The target is a MoaD family protein from the archaeon Haloquadratum walsbyi.

Target sequence: MPTAESNKESDESSTTQDDTNMSTISITWRLFADLAEIAGTREASIEIAASATVGDALDRLLENKPTLADRVLADTETGLATEINLFQNGSDAKRDNQLIDGDELALFPPVTGG

Starting minibinder sequence: PPSFDEDELYEVVVADKKKNTYYTIELTGRKIREIMLIANVEYDDNGYTYLIIKNLIYLVLPR

Predicted starting complex, target first:
């Protein structure tokens, strides 16, 4: 009866992935307009090392989205197309910025077509 | 071009390209239509509406 004990140890210690989660954080990308269409989503959650930078999060977003990478990346001083804006929690971000768990990152495209 | 219902709430991203900031708000269709009177209005094929006033862009997200 109560000895059906998935329960006893189903104590939280049995769900021990928490220890590995202490070294990772979760951030969310928001993608707008044609960037969202190219990516196939308006939002993407990414788990990444707690020590990672915004640039690392960008690399993770793009590593399996080559068409999005083509639109966002360019041979410029920042490595981004000059018309693309990169935001962290609503503010202009640099690739070297530190991440915080729960950060919202965003890529804002140029005004479409003009 | 989309027609905004006066009492419906729409999610709107407000980007300031001079300050390089953005935030998200909800606006009624009435307020959006008021902004449209003074903005350059652009639409895309994916249902987004852009309201552009100088360095401000109001991006009305599709529902």
């Amino acid at each position: 009866m109560p000895t059906a004990e998935s329960n006893k140890e189903s104590d939280e210690s049995s769900t021990t992935q928490d220890d590995t989660n202490m070294s990772t954080i979760s951030i969310t990308w928001r993608l707008f307009a044609d960037l969202a269409e190219i990516a196939g989503t308006r939002e993407a959650s990414i788990e990444i090392a707690a020590s990672a930078t915004v640039g690392d999060a960008l690399d993770r977003l793009l590593e399996n989205k080559p068409t999005l990478a083509d639109r966002v990346l360019a041979d410029t001083e920042t490595g981004l197309a000059t018309e693309i804006n990169l935001f962290q929690n609503g503010s202009d971000a640099k690739r070297d910025n530190q991440l915080i768990d729960g950060d919202e990152l965003a890529l804002f495209p140029p005004v479409t077509g003009g | 071009p989309p027609s905004f219902d006066e009492d419906e709430l729409y999610e709107v991203v407000v980007a300031d390209k001079k300050k390089n900031t953005y935030y998200t708000i909800e606006l009624t269709g009435r307020k959006i239509r008021e902004i449209m009177l003074i903005a350059n209005v652009e639409y895309d094929d994916n249902g987004y509406t852009y309201l552009i006033i100088k360095n401000l862009i109001y991006l009305v997200l599709p529902r």

All binding outcomes here were predicted from computed models of the binder with its target, and none was measured.

## Mutant 1

The binder substitution N20G was superior by the score and was kept. The starting design had no reliable modeled position on the target, whereas Gly20, in the second strand, formed a backbone-to-backbone hydrogen bond with target Asp92. Glycine's flexibility and lack of a side chain may have let the two backbones approach.

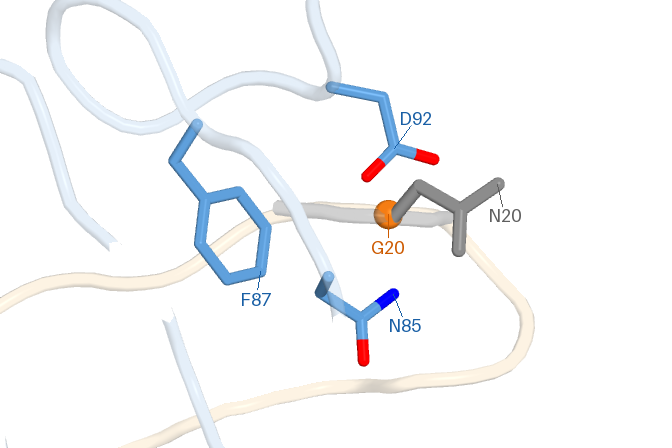
N20G near target Asn85, Phe87 and Asp92, with the old side chain gray, the new residue orange and the target blue. Throughout, dashed lines are the polar contacts of just the one model drawn; a bond that most other predictions lack is treated as absent in the text.

## Mutant 2

Combining T21N and E42S gave a much weaker expected binder than the best design so far. Thr21 had only grazed target Phe87 and Gly90, and Glu42 target Thr112. Such marginal contacts did not explain why the mutant could no longer be placed confidently.

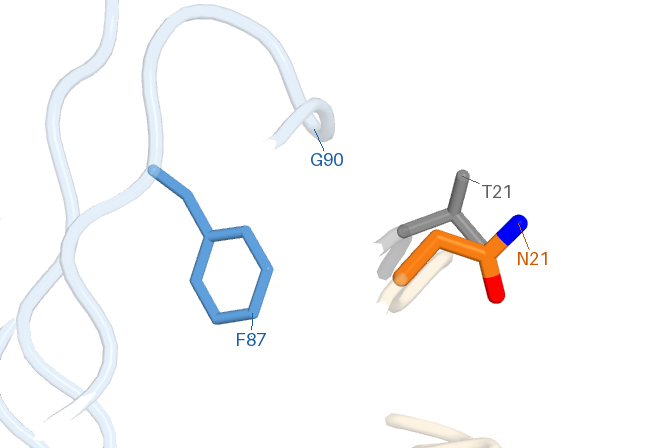
T21N beside target Phe87 and Gly90.

## Mutant 3

With Y22V, T24D and R63E, the design was far inferior by the score. Its placement became uncertain. Tyr22 had rested against target Phe87, Gly90 and Ala106, hydrogen bonding to Glu104 and, through its backbone, to Gly90. Thr24 had hydrogen bonded to target Arg30, while Arg63 had no steady partner. Losing the tyrosine's ring and hydroxyl was a plausible but unisolated cause.

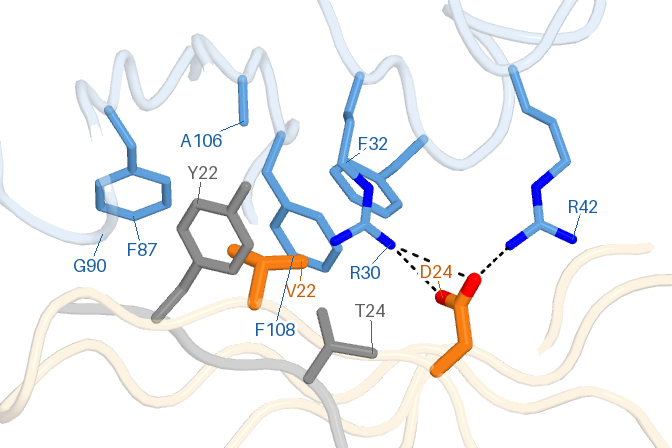
Y22V and T24D with target Arg30, Phe87, Gly90 and Ala106.

## Mutant 4

Much weaker binding was predicted for N46Q, I52V and L61V together. Asn46 had lain against target Glu37, Ile52 had brushed Val111, and Leu61 had packed against Phe32. Though chemically mild, the substitutions left no dependable arrangement, perhaps because the shorter valines covered less nonpolar surface.

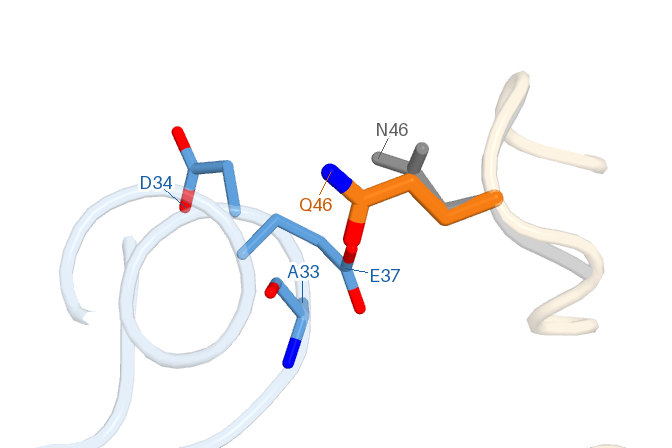
N46Q, overlaid on the earlier pose, near target Ala33, Asp34 and Glu37.

## Mutant 5

The pair I52L and I57F was inferior by the score. Ile52 had lightly touched target Val111, and Ile57, in the fifth strand, had packed against Phe108 and Val111. Both replacements were hydrophobic, yet the complex became uncertain, suggesting that shape mattered too.

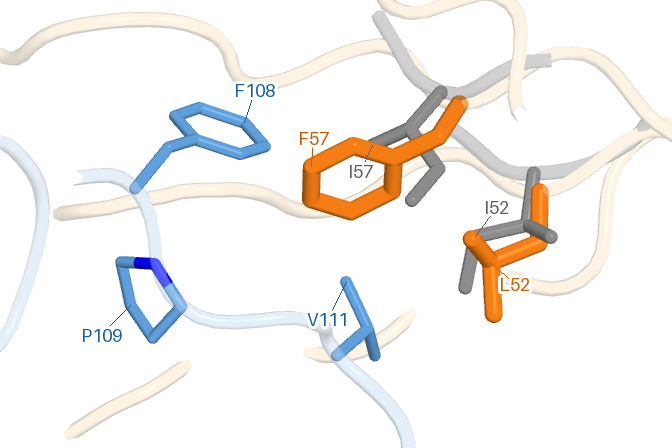
I52L and I57F near target Phe108, Pro109 and Val111.

## Mutant 6

A mutant carrying G20D, I25V and L59K was expected to bind far more weakly. No reliable complex emerged. Aspartate put a negative charge where Gly20 had bonded to target Asp92, and lysine put a positive one where Leu59 had met target Phe32 and Phe108. Either could have been costly; Ile25 had made no consistent contact.

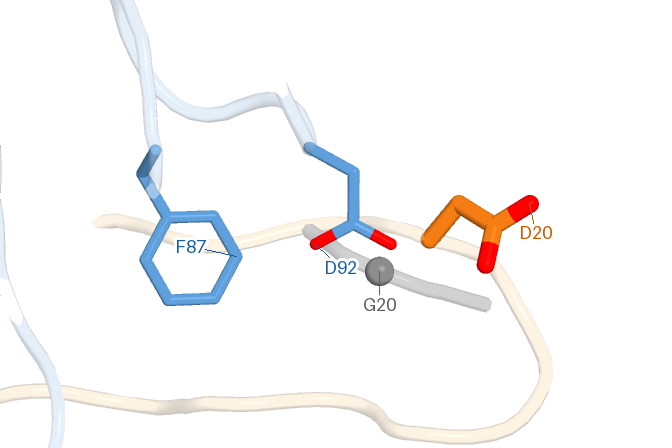
G20D, superimposed on the earlier pose, with target Phe87 and Asp92.

## Mutant 7

E11K, Y50R and R63E made the design markedly inferior by the score. Glu11, in the first strand, had formed a salt bridge with target Arg30, which lysine would tend to repel. Tyr50 had skimmed target Ala33, Pro109 and Pro110, a nonpolar patch offering arginine no countercharge. Arg63 had lacked a stable contact. The mutant's position was unresolved.

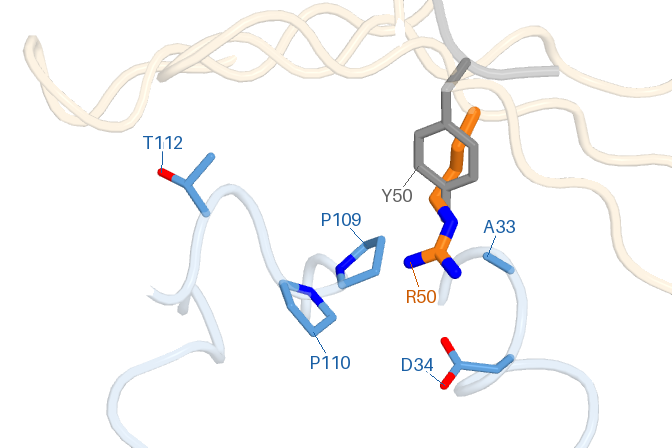
Y50R near target Ala33, Asp34, Pro109 and Pro110.

## Mutant 8

Introducing I52Y, L61F and R63K produced a weaker predicted binder. Aromatic rings replaced Ile52, at the edge of target Val111, and Leu61, against target Phe32, while Arg63 had held no steady contact. The rings may have fitted poorly, but the model was too uncertain to show this.

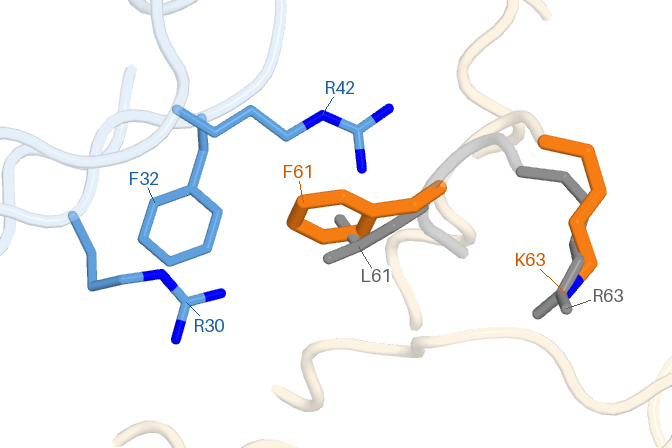
L61F and R63K with target Arg30, Phe32 and Arg42.

## Mutant 9

Together, T21H, N46Y and Y50W were far superior by the score, and this became the best design so far. In the fourth strand, Trp50 packed against target Ala33, Phe108 and Val111, where tyrosine had only skimmed the surface. Loop residue Tyr46 covered target Ala33 and Asp34 as well as Glu37. His21 remained peripheral, near target Phe87, Gly90 and Ser91.

Binder Glu42 and Ile52 also settled against target Val111, while binder Val13 lost its packing with Phe108 and Ile57 with Val111. The larger rings at 46 and 50 probably buried more surface, although neither was tested alone.

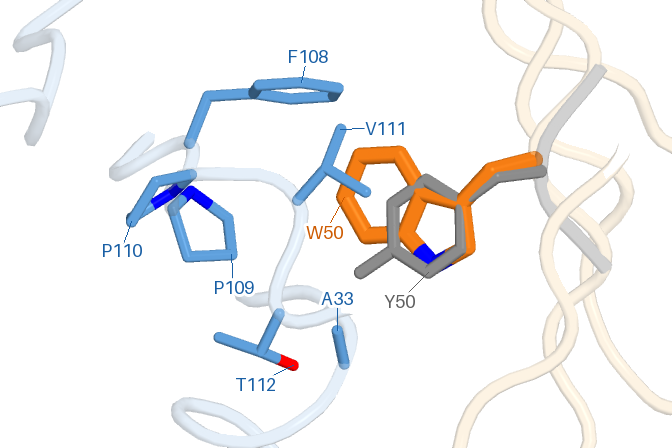
Y50W with target Ala33, Phe108, Pro109, Pro110 and Val111.

## Mutant 10

The reversion H21T, paired with L61Q, gave a stronger expected binder, and both were carried forward. Thr21 made the same glancing contacts as histidine. Gln61 lay against target Arg42 instead of Phe32, a neighbor plausibly suited to its polar amide.

Elsewhere, binder Val13 regained target Phe108, Tyr22 reached Phe32, and Tyr48 hydrogen bonded to Glu37. Binder Thr24 lost its bond to target Arg30, Tyr46 left Ala33, and Tyr48 left Phe32. The gain may therefore have reflected a wider adjustment.

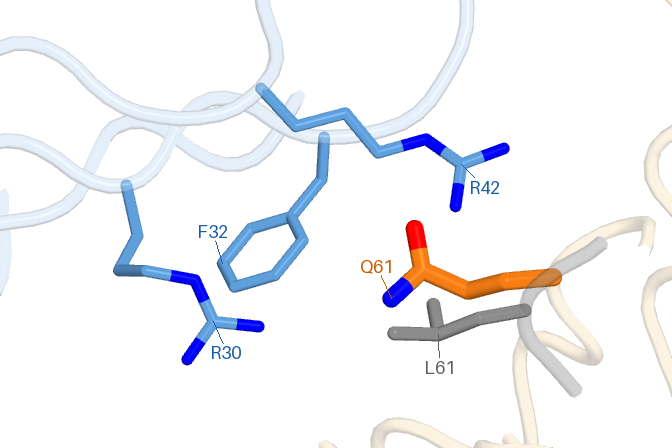
L61Q with target Arg30, Phe32 and Arg42.

## Mutant 11

V13A with E42Y was greatly inferior by the score. Val13 had packed against target Phe32 and Phe108, which alanine would struggle to reach, whereas binder Glu42 by now had no steady contact. The mutant could not be positioned reliably.

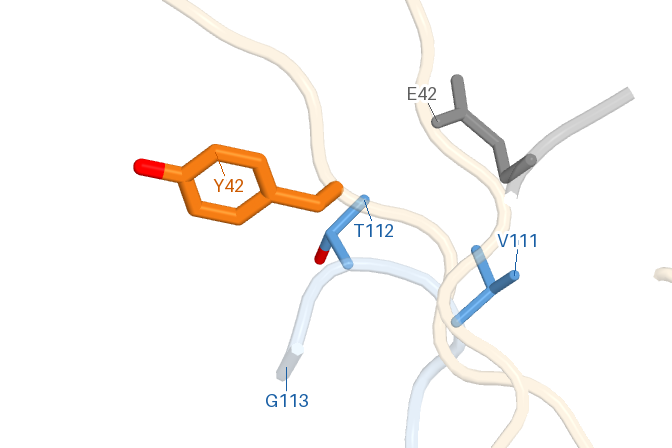
E42Y, laid over the earlier pose, near target Val111, Thr112 and Gly113.

## Mutant 12

E42Y alone left predicted binding essentially unchanged and was not kept. The third-strand tyrosine packed against target Val111, unlike the glutamate, but to no evident benefit. This pointed to V13A as the main liability in the preceding mutant.

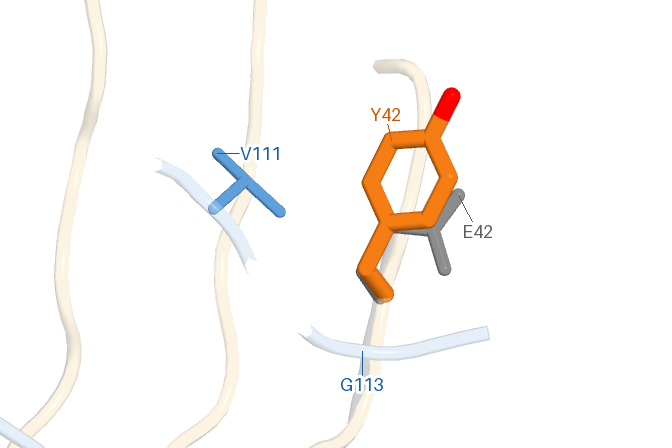
E42Y beside target Val111 and Gly113.

## Mutant 13

The combination of Y22S, Y46F and L59D was expected to be a much weaker binder. Its placement was doubtful. Serine removed the ring that had met target Phe32, Phe87, Gly90 and Ala106. Aspartate brought charge to Leu59's nonpolar site at target Phe32, Ala33 and Phe108. Both looked more disruptive than removing the Tyr46 hydroxyl near target Asp34 and Glu37.

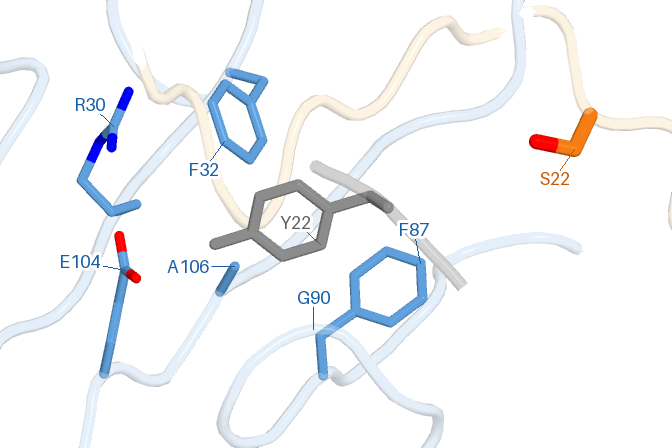
Y22S, overlaid on the earlier pose, among target Phe32, Phe87, Gly90, Glu104 and Ala106.

## Mutant 14

By the score, K17M with Y48I was far inferior. Loop residue Lys17 had hydrogen bonded to target Asn85 and the Glu83 backbone while packing against Asn85 and Phe108; methionine retained only Phe108. Ile48 kept target Ala33 but lost the tyrosine's packing and hydrogen bond with Glu37. Binder Val13 and Gln61 also parted from target Phe108 and Arg42, respectively. Nonpolar contact apparently could not replace the polar groups.

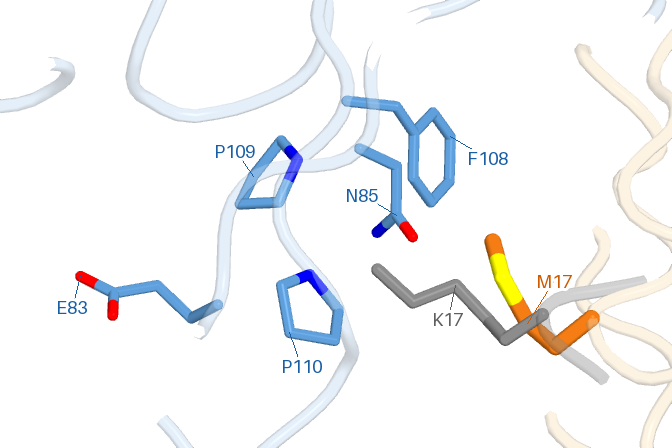
K17M with target Glu83, Asn85 and Phe108.

## Mutant 15

Predicted binding weakened sharply with T21I and Y22R. No trustworthy arrangement remained. Thr21 had been marginal, so suspicion fell mainly on exchanging the flat Tyr22 ring for a flexible, charged chain beside target Phe32 and Phe87.

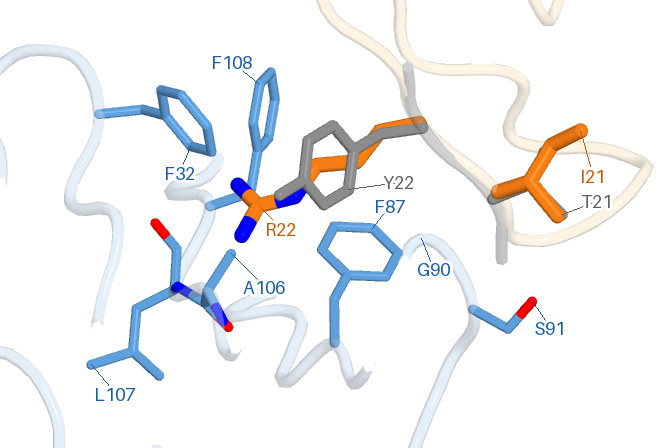
T21I and Y22R, superimposed on the earlier pose, near target Phe32, Phe87, Gly90 and Ala106.

## Mutant 16

A15L, K17E and Y46K yielded a design far inferior by the score. Leu15 added target Phe87 to alanine's contact with Phe108, and binder Glu42 gained a hydrogen bond to the target's Gly114 backbone. However, Glu17, unable to donate lysine's hydrogen bonds, made no steady contact, and Lys46 merely brushed target Asp34. Binder Ile57, Leu59 and Gln61 lost target Phe108, Ala33 and Arg42, respectively. These losses evidently outweighed the gains.

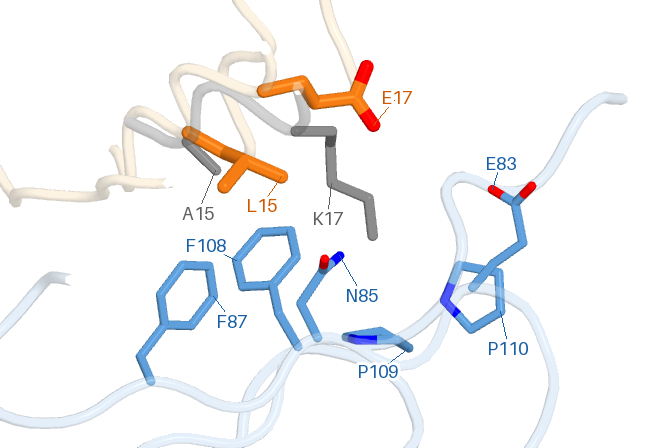
A15L and K17E near target Glu83, Asn85, Phe87 and Phe108.

## Mutant 17

On its own, Y22W made a much weaker expected binder. The complex could no longer be modeled confidently. Tryptophan is aromatic but bulkier, and lacks the hydroxyl suited to target Glu104. Alongside the valine, serine and arginine mutants, this suggested that the site favored tyrosine's particular shape and polar tip.

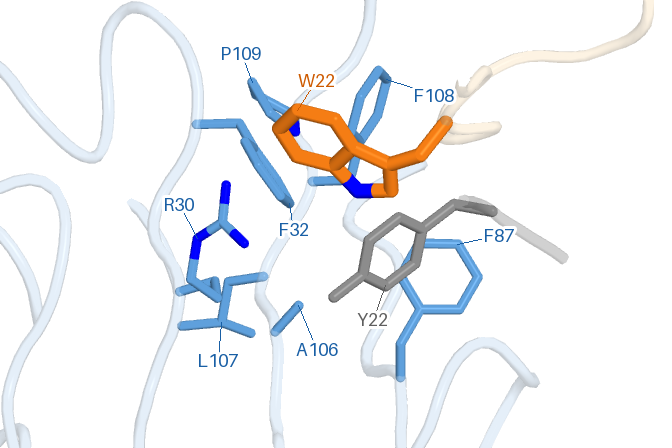
Y22W, laid over the earlier pose, with target Phe32, Phe87, Ala106 and Phe108.

## Mutant 18

The set A15S, Y48F and W50Y proved far inferior by the score. It made Ala15 polar beside target Phe108, removed the Tyr48 hydroxyl suited to target Glu37, and shrank the ring lying on target Ala33, Phe108 and Val111. Any of these might have contributed to the mutant's uncertain placement.

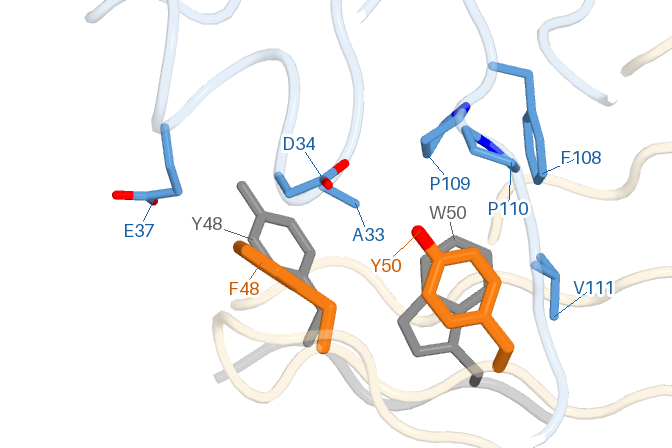
Y48F and W50Y near target Ala33, Glu37, Phe108 and Val111.

## Mutant 19

With E11Q, L59F and P62G, binding was predicted to be much weaker. Neutral Gln11 only grazed target Arg30, forfeiting the salt bridge. Phe59 kept leucine's partners, and Gly62, like proline, just touched target Arg42. Binder Gln61 gained target Phe32, but Lys17 lost its Asn85 hydrogen bond and Phe108 packing, and Tyr22 its bond to Glu104. The depleted polar contacts offered a likely explanation.

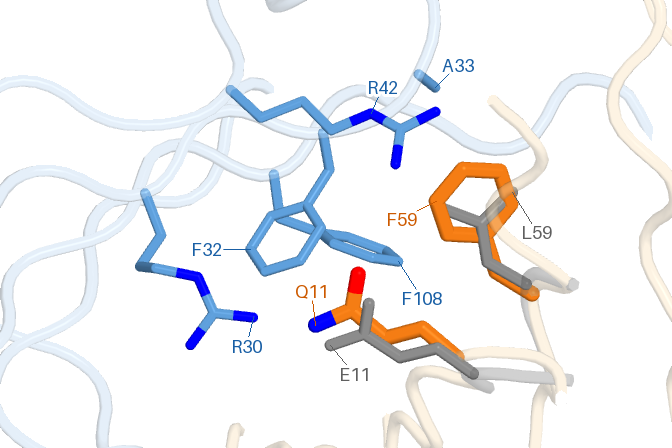
E11Q and L59F with target Arg30, Phe32, Ala33 and Phe108.

## What the predictions favored

The best design overall was mutant 10, carrying N20G, N46Y, Y50W and L61Q. It had a confidently modeled interface and was expected to bind far more strongly than the starting design.

Final sequence: PPSFDEDELYEVVVADKKKGTYYTIELTGRKIREIMLIANVEYDDYGYTWLIIKNLIYLVQPR

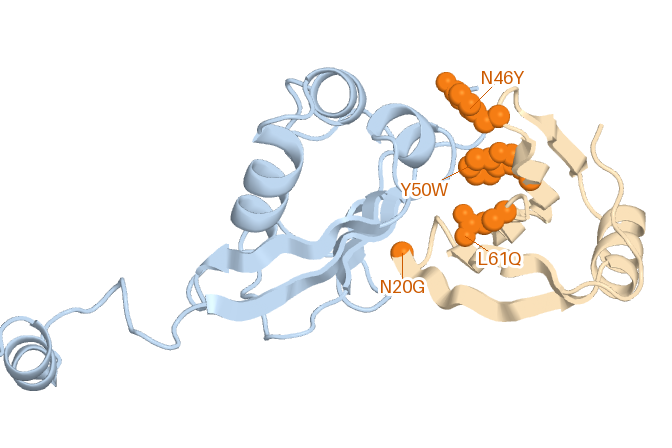
The final complex, with the target pale blue, the binder pale orange and side chains differing from the start as orange spheres.

The predictions favored nonpolar coverage of target Phe32, Ala33, Phe108 and Val111, supplied by binder Val13, Ala15, Trp50, Ile52, Ile57 and Leu59. They favored glycine at binder position 20, against the Asp92 backbone, and tyrosine at 22, spanning Phe32, Phe87 and Glu104.

Around that core, the preferred binder offered acidic Glu11 to target Arg30, the hydrogen bond donor Lys17 to Asn85 and the Glu83 backbone, Tyr46 and Tyr48 to the helix bearing Glu37, and polar Gln61 to Arg42.

Enlarging Tyr22 to tryptophan was the clearest change to avoid. Shrinking Val13, placing charge at 50 or 59, and removing the polar groups at 11, 17 or 48 also appeared unfavorable, although that evidence came from combined substitutions.